The target was sulfurtransferase complex subunit TusB from the TACK group.

Target sequence: MTSSCLYLISSKNEYGVKVALESDVNDKAICLIQDAVYLACKGPASKYIDDAIKRNIQIYVIEKDIVRRGLEKLINPSIKIINYSELIDLIFKYERVLNL

Starting antibody Fv, with VH and VL each numbered sequentially: VH: QVQLTESGPGLVAPSQSLSITCTVSGFSLSDDRVHWVRQPPGKGLEWLVVIFSAGITYYNSALKSRLSISKDNSKSQVFLKMNSLQTDDTAMYYCARGMLFDYWGQGTTLTVSS VL: DIELTQSPATLSVTPGDSVSLSCRASQSITNEVHWYQQKSHESPRLLIKYAKILVSGIPSRFSGSGSGTDFTLSINSVETEDFGMYFCQQNFQNPLTFGGGTKLEIK

Predicted complex (target, then binder):
Amino acid sequence: MTSSCLYLISSKNEYGVKVALESDVNDKAICLIQDAVYLACKGPASKYIDDAIKRNIQIYVIEKDIVRRGLEKLINPSIKIINYSELIDLIFKYERVLNL
Amino acid sequence: QVQLTESGPGLVAPSQSLSITCTVSGFSLSDDRVHWVRQPPGKGLEWLVVIFSAGITYYNSALKSRLSISKDNSKSQVFLKMNSLQTDDTAMYYCARGMLFDYWGQGTTLTVSS
Amino acid sequence: DIELTQSPATLSVTPGDSVSLSCRASQSITNEVHWYQQKSHESPRLLIKYAKILVSGIPSRFSGSGSGTDFTLSINSVETEDFGMYFCQQNFQNPLTFGGGTKLEIK
Repeated sequence: MTSSCLYLISSKNEYGVKVALESDVNDKAICLIQDAVYLACKGPASKYIDDAIKRNIQIYVIEKDIVRRGLEKLINPSIKIINYSELIDLIFKYERVLNL
Repeated sequence: QVQLTESGPGLVAPSQSLSITCTVSGFSLSDDRVHWVRQPPGKGLEWLVVIFSAGITYYNSALKSRLSISKDNSKSQVFLKMNSLQTDDTAMYYCARGMLFDYWGQGTTLTVSS
Repeated sequence: DIELTQSPATLSVTPGDSVSLSCRASQSITNEVHWYQQKSHESPRLLIKYAKILVSGIPSRFSGSGSGTDFTLSINSVETEDFGMYFCQQNFQNPLTFGGGTKLEIK
């Protein structure tokens, strides 16, 4: 049985976040990469992200993907910005990593 | 070999400004974040500010009005400025690398005294 | 702000004793707690990351446990070089905060 899971989400639709929210895993986190970093921005398309924050699910976003898209000033302050070296540390922290 | 070294004025009068520099080697400021953390004599550690590799900054809200961080990647230097110094700003000031503070400088002492 | 409360403030032991240091968070921080050692006149040194993961090069007598709000650093058979200050730190949310520290001293 998986007791911890990191969800790597790479597309900007909210399906991956919904899957992470609905999972039975108690110790879980979300990392937004590539186009999924748009989900980290404040706005109407952040419904499932807002719900994850309210549930104390840790949400990370990759700095380079934010900067490449010019989103630096739009990121929800509750979301933790990390680099790829720090993502490697997170990957070793969780029993399972799922790409969504 | 990762190294961080702080340098600063040592002694400053109340109401003046602090400027301290963290010089790094063994990594690039374009690859990792740097924090400033202080420790008053005989007391615990207080996080002040971080500057990320791409220049995003976050400040401790209690001190945000008095703090400014910047860097020069080509000089491998991170700069901290603190305005309106008071005696309770007397502390050891450290810079540290990364999300997990895996490397620390030796620190530089600031004494705020008239 | 997330407050980290460390107890006891001071722990006096003889080398060879086993000890446990407590860190309690004011809200759940999952496993986002890290432990540092600071010897007299030195910078802090990272010992344990993510509550339980021993940092490379740190002696195996150090271990960490806990999740949520209650965390423990354990030292099995304290050695003379282990005396000093121990701090927990959270990076679950900004501002990053440290506990007030536990001083481990010789009895």

Every structure and binding outcome described here was predicted by computation, and none was measured.

The first variant combined VH p.Arg33Lys, VH p.Met99Arg and VL p.Tyr50Glu. The predicted verdict was a loss. In the starting design, VH Arg33 hydrogen-bonded to the backbone of target Ile81 and formed a salt bridge with target Glu86. VH Met99 lay against the same glutamate and bonded to it through its backbone, while VL Tyr50 rested on target Lys93. The new charges looked complementary to those partners, yet the variant could not be placed reliably on the target. No single swap could be blamed, and the starting design remained the running best.

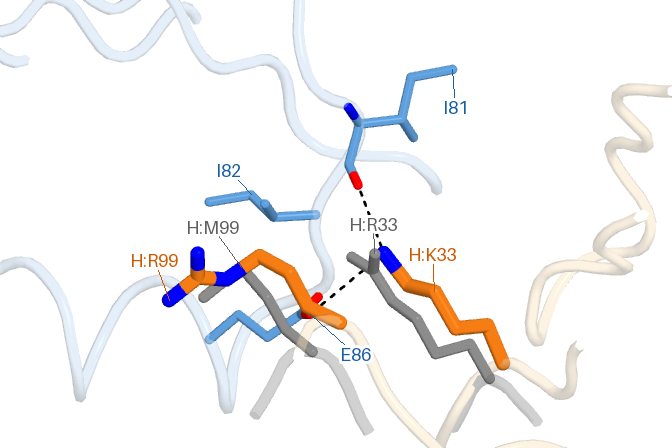
VH p.Arg33Lys and p.Met99Arg are shown near target Ile81, Ile82 and Glu86, with old side chains gray, new ones orange and target residues blue. Here and below, any dashes link polar atoms that lie close in one sampled model; the description keeps to bonds found in a majority of the models.

The computed binding outcome for VH p.Ala54Ser, compared with the running best, was a large gain. In CDR-H2, Ala54 already sat against target Glu63 and made a backbone hydrogen bond to it. Serine preserved both contacts and added a hydrogen bond from its side chain. A carboxylate can accept several hydrogen bonds at once, so the likely benefit was an extra donor supplied with very little extra bulk. The swap was carried forward.

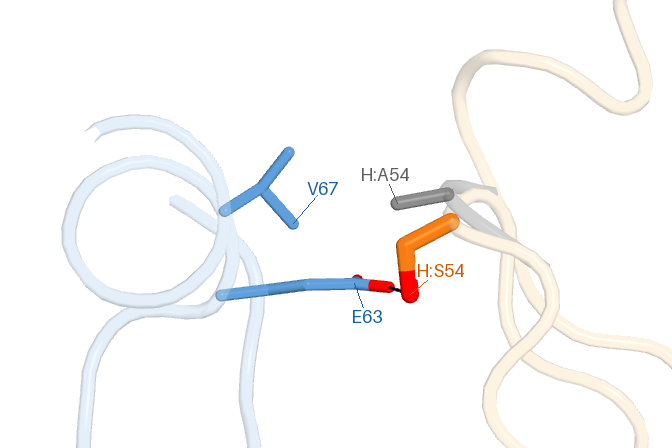
VH p.Ala54Ser is shown with target Glu63 and Val67.

Modelling of VH p.Ser53Asp against the target placed it below the running best. Ser53, next door in CDR-H2, also hydrogen-bonded to target Glu63. Aspartate bonded to target Asn83 instead and brought a negative charge close to the glutamate. The new bond apparently did not repay the loss of a small, neutral partner for Glu63, and serine was retained.

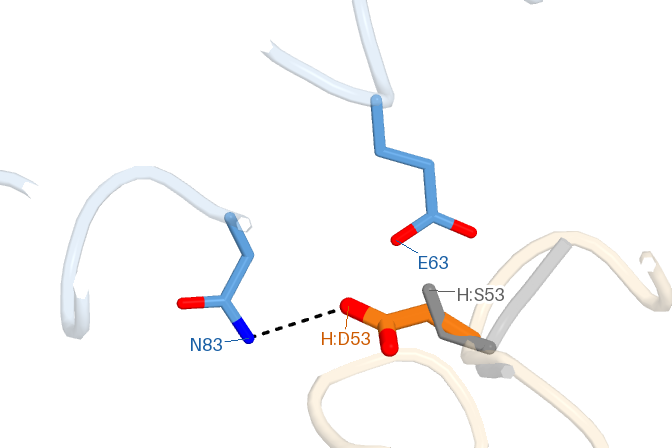
VH p.Ser53Asp is shown with target Glu63 and Asn83.

In terms of predicted binding, VL p.Glu32Leu was an improvement over the running best. This CDR-L1 glutamate had lain against target Gln58, hydrogen-bonded to target Gln58 and Tyr60, and formed a salt bridge with target Lys80. Leucine kept only the packing on Gln58, and VL Asn91 lost its backbone bond to Lys80.

Elsewhere, VL Lys49 gained a salt bridge with target Asp89, VL Ile53 settled against target Lys93, and VH Asp32 bonded to target Asn83. A partly buried carboxylate pays a price for shedding water, so a nonpolar residue may have suited the site better, or may have let the surrounding contacts form. The swap joined the running best.

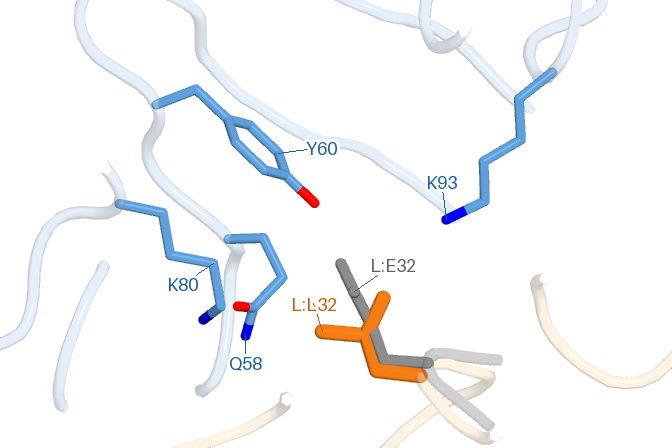
VL p.Glu32Leu is shown with target Gln58, Tyr60, Lys80 and Lys93.

Tried again on this new background, VH p.Ser53Asp appeared to impair modelled binding. The serine's bond to target Glu63 disappeared, and this time aspartate found no lasting partner. The binder shifted, separating VH Asp32 from target Asn83, VH Ile56 from target Ile81, and VH Met99 from target Ile82. These wider losses suggested that the serine helped to seat VH as a whole, and it was again retained.

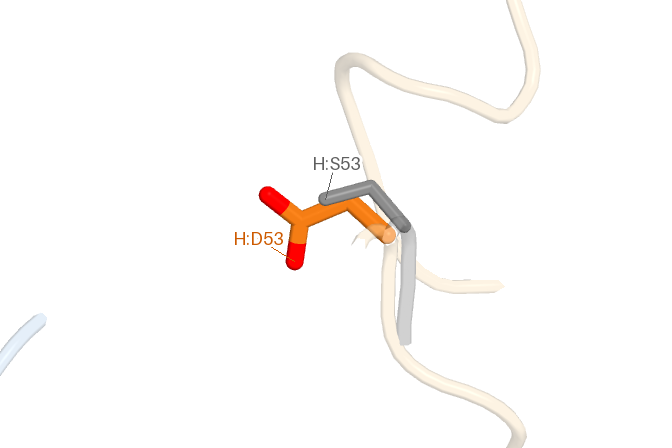
VH p.Ser53Asp is shown with the old binder laid onto the new pose and no target residue near enough to draw.

In the VL p.Asn31Thr variant, predicted recognition of the target was about equal to that of the running best. Both the amide of asparagine and the hydroxyl of threonine can accept a hydrogen bond, and both bonded to target Lys93 from this CDR-L1 position. VL Tyr50 also gained a bond to target Asp89, without evident benefit. Asparagine stayed.

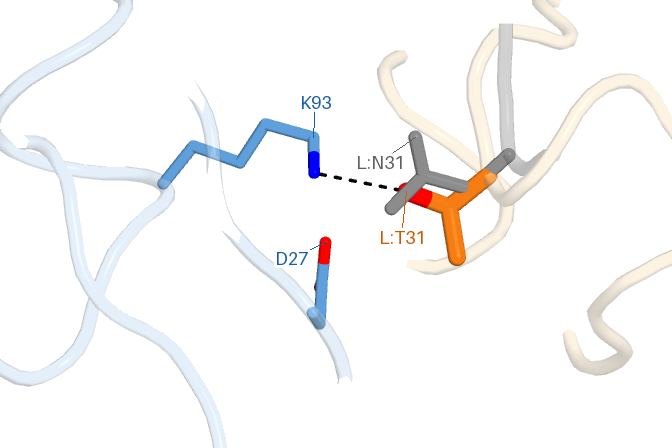
VL p.Asn31Thr is shown with target Asp27 and Lys93.

For VH p.Asp32Tyr, the computed verdict was a loss. Asp32 in CDR-H1 had hydrogen-bonded to target Asn83 while lying near the like charge of target Glu86. Tyrosine removed that possible repulsion but only grazed target Asn83 and Ser85, and VH Ile56 lost its contact with target Ile81. Relief from the charge seemed not to compensate for a bulky ring with little to rest on, and the swap was dropped.

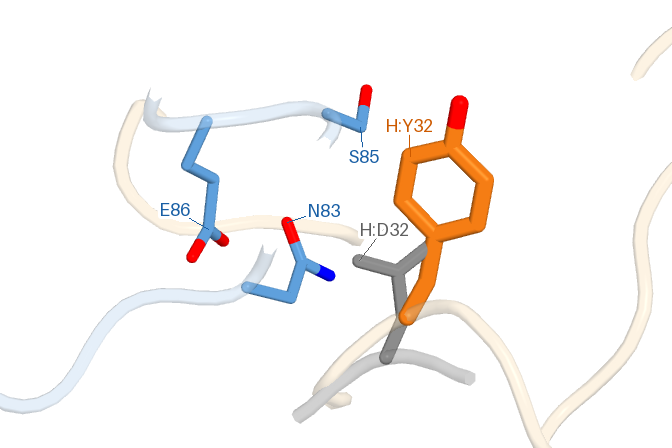
VH p.Asp32Tyr is shown with target Asn83, Ser85 and Glu86.

The predicted outcome for VH p.Ser53Asn, with the running best as the point of comparison, was a large loss. Like serine, asparagine hydrogen-bonded to target Glu63, but VH Asp32 lost its bond to target Asn83 and VH Met99 came away from target Ile82. Those changes did not fully explain so steep a fall. Since a neutral amide also fared badly, the trouble with aspartate had probably involved size or geometry as well as charge. Serine stayed.

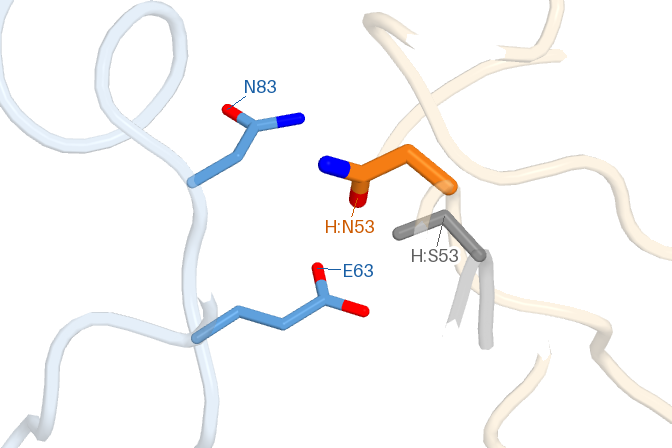
VH p.Ser53Asn is shown with target Glu63 and Asn83.

Modelling of VH p.Ser54Glu placed it far below the running best. Ser54 had engaged target Glu63 through its backbone, its hydroxyl and close packing. Glutamate made no persistent contact, and the binder adopted a different pose. A longer, negatively charged side chain was presumably hard to accommodate where the loop closely approached another carboxylate. The swap was discarded.

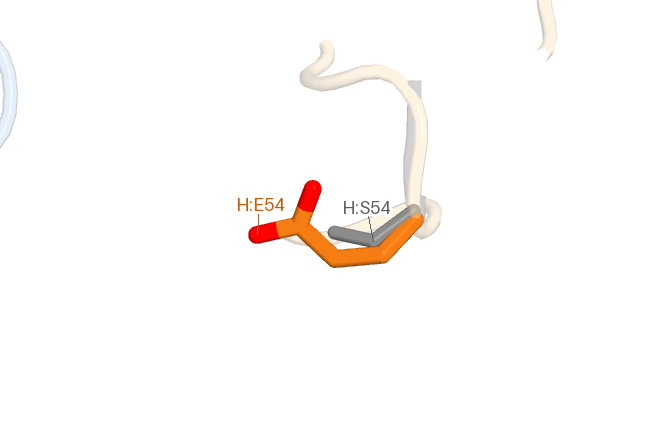
VH p.Ser54Glu is shown with the old binder laid onto the new pose and no target residue within drawing range.

In terms of expected binding, VH p.Arg33Tyr was a long step backward from the running best. From CDR-H1, arginine had reached both the backbone of target Ile81 and the carboxylate of target Glu86, a double role suited to a charged group with several hydrogen-bond donors. With tyrosine, no dependable arrangement of the complex emerged. Because this swap came alone, it pointed to Arg33 as an anchor, and arginine was kept.

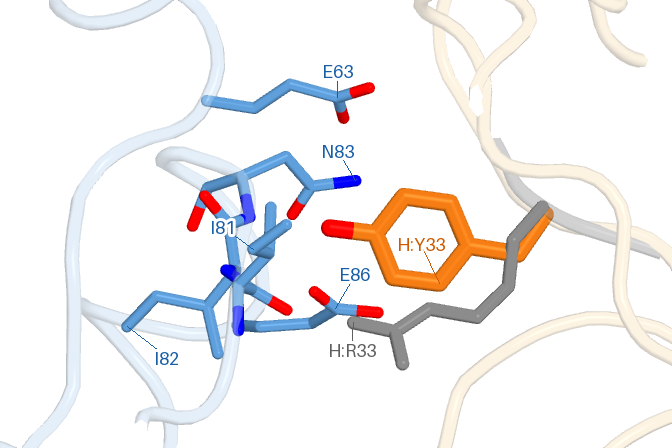
VH p.Arg33Tyr is shown laid onto the earlier design's pose, with target Glu63, Ile81, Ile82, Asn83 and Glu86.

Together, VH p.Tyr58Val, VL p.Asn31His and VL p.Phe92Ser appeared to weaken predicted binding. VH Tyr58 had leaned on target Ile81, whereas the shorter valine had no regular partner. VL His31 exchanged a hydrogen bond to target Lys93 for packing against target Lys93 and Tyr94. VL Ser92 retained a backbone bond to target Lys80 but lacked the phenyl ring's contacts with target Asn56 and Gln58.

New hydrogen bonds linked VL Ser28 to target Asn56 and VL Tyr50 to target Asp89, while VH Asp32, VH Met99 and VL Ile53 each lost a contact. The loss of aromatic surface was a plausible cause, although the swaps could not be judged separately. None was kept.

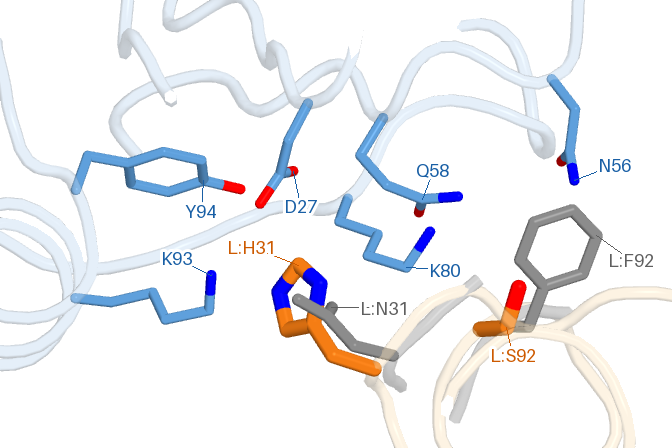
VL p.Phe92Ser and p.Asn31His are shown with target Asp27, Asn56, Gln58, Lys80, Lys93 and Tyr94.

In the variant carrying VH p.Phe52Leu, VL p.Leu32Ile and VL p.Val55Met, computed recognition of the target was improved over the running best. VH Leu52 lay against target Glu63 and Ile81, as phenylalanine had, and VL Ile32 preserved the contact with target Gln58. Neither residue at VL position 55 consistently touched the target.

VL Asn31 gained a hydrogen bond to target Asp27, and VL Asn91 recovered its backbone bond to target Lys80. In exchange, VH Asp32 lost its bond to target Asn83, and VH Met99 its backbone bond to target Glu86. Reshaping the nonpolar side chains may have refined the fit, but the contacts offered no clear explanation and no one swap could be credited. All three were carried forward.

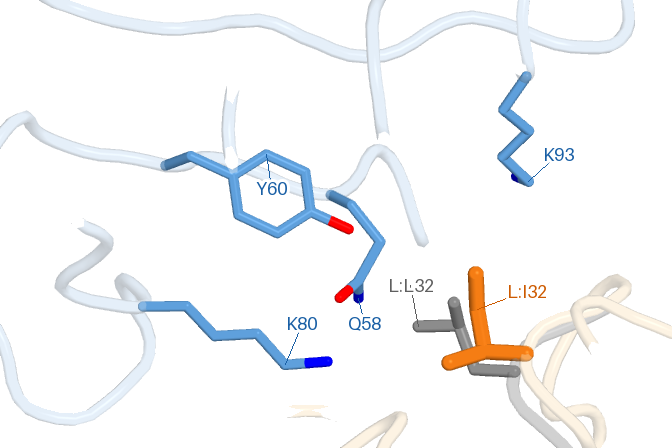
VL p.Leu32Ile is shown with target Gln58, Tyr60, Lys80 and Lys93.

The next variant combined VH p.Leu100Lys, VL p.Ile32Tyr and VL p.Phe92Leu. The predicted verdict was a heavy loss. In CDR-H3, lysine turned a glancing contact with target Asp89 into a salt bridge. VL Tyr32 still met target Gln58, and also lay against target Lys93 and bonded to target Tyr94. VL Leu92, however, only brushed target Gln58 and Lys80, where phenylalanine had rested on target Asn56 and Gln58. The binder shifted, suggesting that the added contacts came at the expense of overall fit. The whole set was dropped.

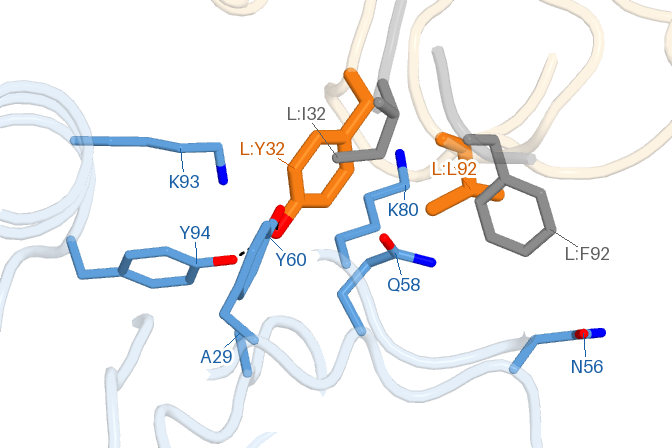
VL p.Ile32Tyr and p.Phe92Leu are shown with target residues including Asn56, Gln58, Lys80, Lys93 and Tyr94.

The modelled binding outcome for VL p.Asn91Glu, relative to the running best, was roughly a wash. This CDR-L3 position kept its backbone hydrogen bond to target Lys80, and glutamate added a salt bridge to the same lysine. The attraction may have been offset by the cost of drawing both charges out of water. Asparagine was retained.

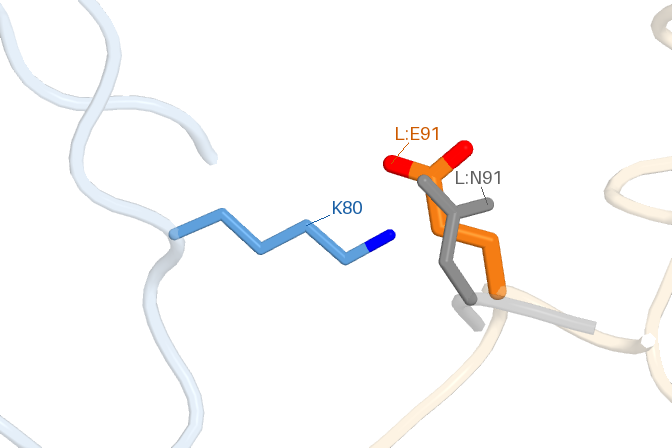
VL p.Asn91Glu is shown with target Lys80.

Modelling of VL p.Tyr50Phe put it far below the running best. Tyr50 in CDR-L2 had rested on target Lys93, whose long side chain offers a ring some nonpolar surface. Phenylalanine held no stable contact, the binder moved, and VL Asn31 lost its bond to target Asp27. The missing hydroxyl had made no steady hydrogen bond to the target in the running best, so the contacts left its importance unexplained. It may have helped to orient the ring, and tyrosine stayed.

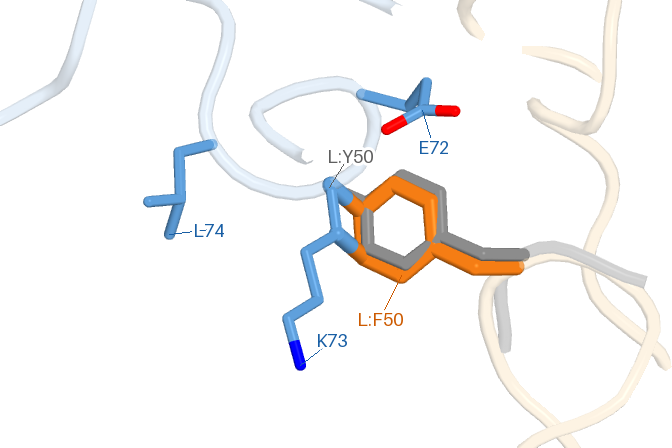
VL p.Tyr50Phe is shown with the old binder laid onto the new pose, beside target Glu72, Lys73 and Leu74.

In terms of predicted binding, the combination of VH p.Arg33Gln, VH p.Ser53Thr and VL p.Ile32Leu was a major step backward. The outgoing residues had engaged target Ile81 and Glu86, Glu63, and Gln58, respectively, and the variant yielded no trustworthy pose. Leucine had been accommodated at VL position 32 before, so suspicion fell on the VH swaps: glutamine lacks the charge and reach of arginine, and threonine adds a branch to serine. Their effects could not be separated, and the running best stood.

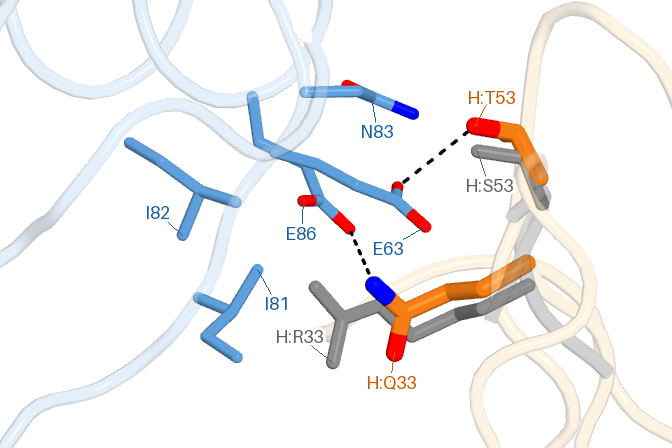
VH p.Arg33Gln and p.Ser53Thr are shown with target Glu63, Ile81, Ile82, Asn83 and Glu86.

Together, VH p.Arg33Tyr, VH p.Gly98Ala and VL p.Ser28Ala appeared to impair computed binding severely. The binder took up a different pose, in which VH Tyr33 merely skimmed target Ile91 and Val97, with nothing to replace the arginine's bonds to target Ile81 and Glu86. VH Gly98 and VL Ser28 had lightly touched target Glu86 and Asn56, respectively, and neither alanine found a steady partner. The result agreed with that of VH p.Arg33Tyr alone, although the alanines may have contributed. None of these swaps was kept.

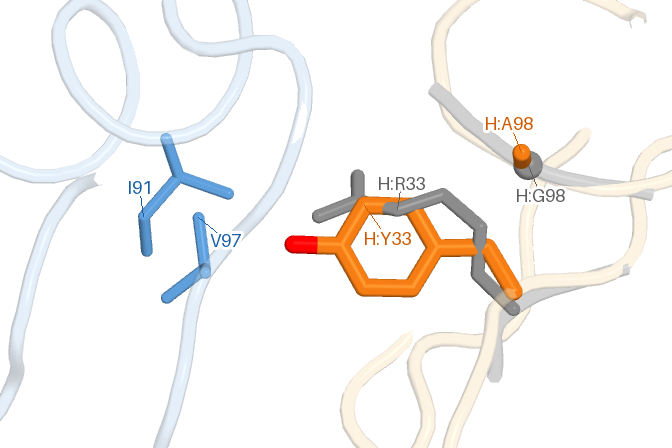
VH p.Arg33Tyr and p.Gly98Ala are shown with the old binder laid onto the new pose, beside target Ile91 and Val97.

The best design overall carried VH p.Phe52Leu, VH p.Ala54Ser, VL p.Glu32Ile (by way of leucine) and VL p.Val55Met. It was predicted to bind far better than the starting design, and its interface was modelled with confidence.

Final sequences: VH: QVQLTESGPGLVAPSQSLSITCTVSGFSLSDDRVHWVRQPPGKGLEWLVVILSSGITYYNSALKSRLSISKDNSKSQVFLKMNSLQTDDTAMYYCARGMLFDYWGQGTTLTVSS VL: DIELTQSPATLSVTPGDSVSLSCRASQSITNIVHWYQQKSHESPRLLIKYAKILMSGIPSRFSGSGSGTDFTLSINSVETEDFGMYFCQQNFQNPLTFGGGTKLEIK

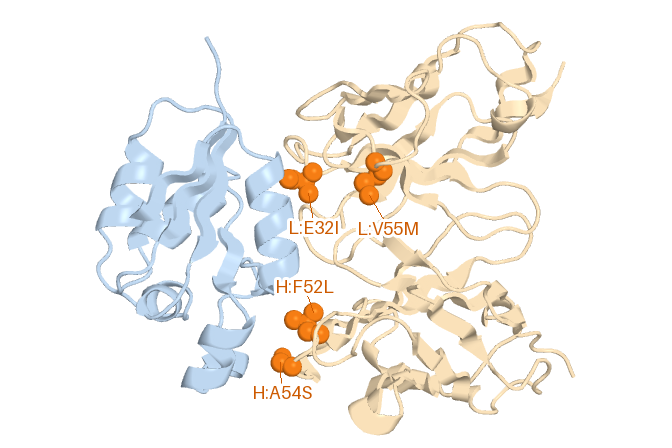
The final complex is shown with the target pale blue, the binder pale orange and the side chains that differ from the start as orange spheres.

The predictions favored a VH that met the target's glutamates with well-fitted hydrogen-bond donors. Target Glu86 and the backbone of target Ile81 were best served by arginine at VH position 33, and every variant lacking it fared worse. Target Glu63 was best served by small serines at VH positions 53 and 54. Nonpolar residues completed this surface, with VH Leu52 and Ile56 against target Ile81 and VH Met99 against target Ile82 and Glu86.

In VL, the predictions favored an aliphatic residue at position 32 against target Gln58, and tyrosine at position 50 against target Lys93. Phenylalanine at position 92 covered target Asn56 and Gln58, although it was only ever replaced alongside other swaps. Position 31 accepted asparagine or threonine, and position 91, which bonded through its backbone, accepted asparagine or glutamate. Framework Lys49 supplied a salt bridge to target Asp89.

The predictions disfavored acidic or larger replacements for the two VH serines, tyrosine at VH position 32, and removal of the hydroxyl from VL Tyr50. Added salt bridges gave no assurance of better predicted binding, and every variant that displaced the binder fared worse. The favored swaps adjusted local chemistry while leaving the pose intact.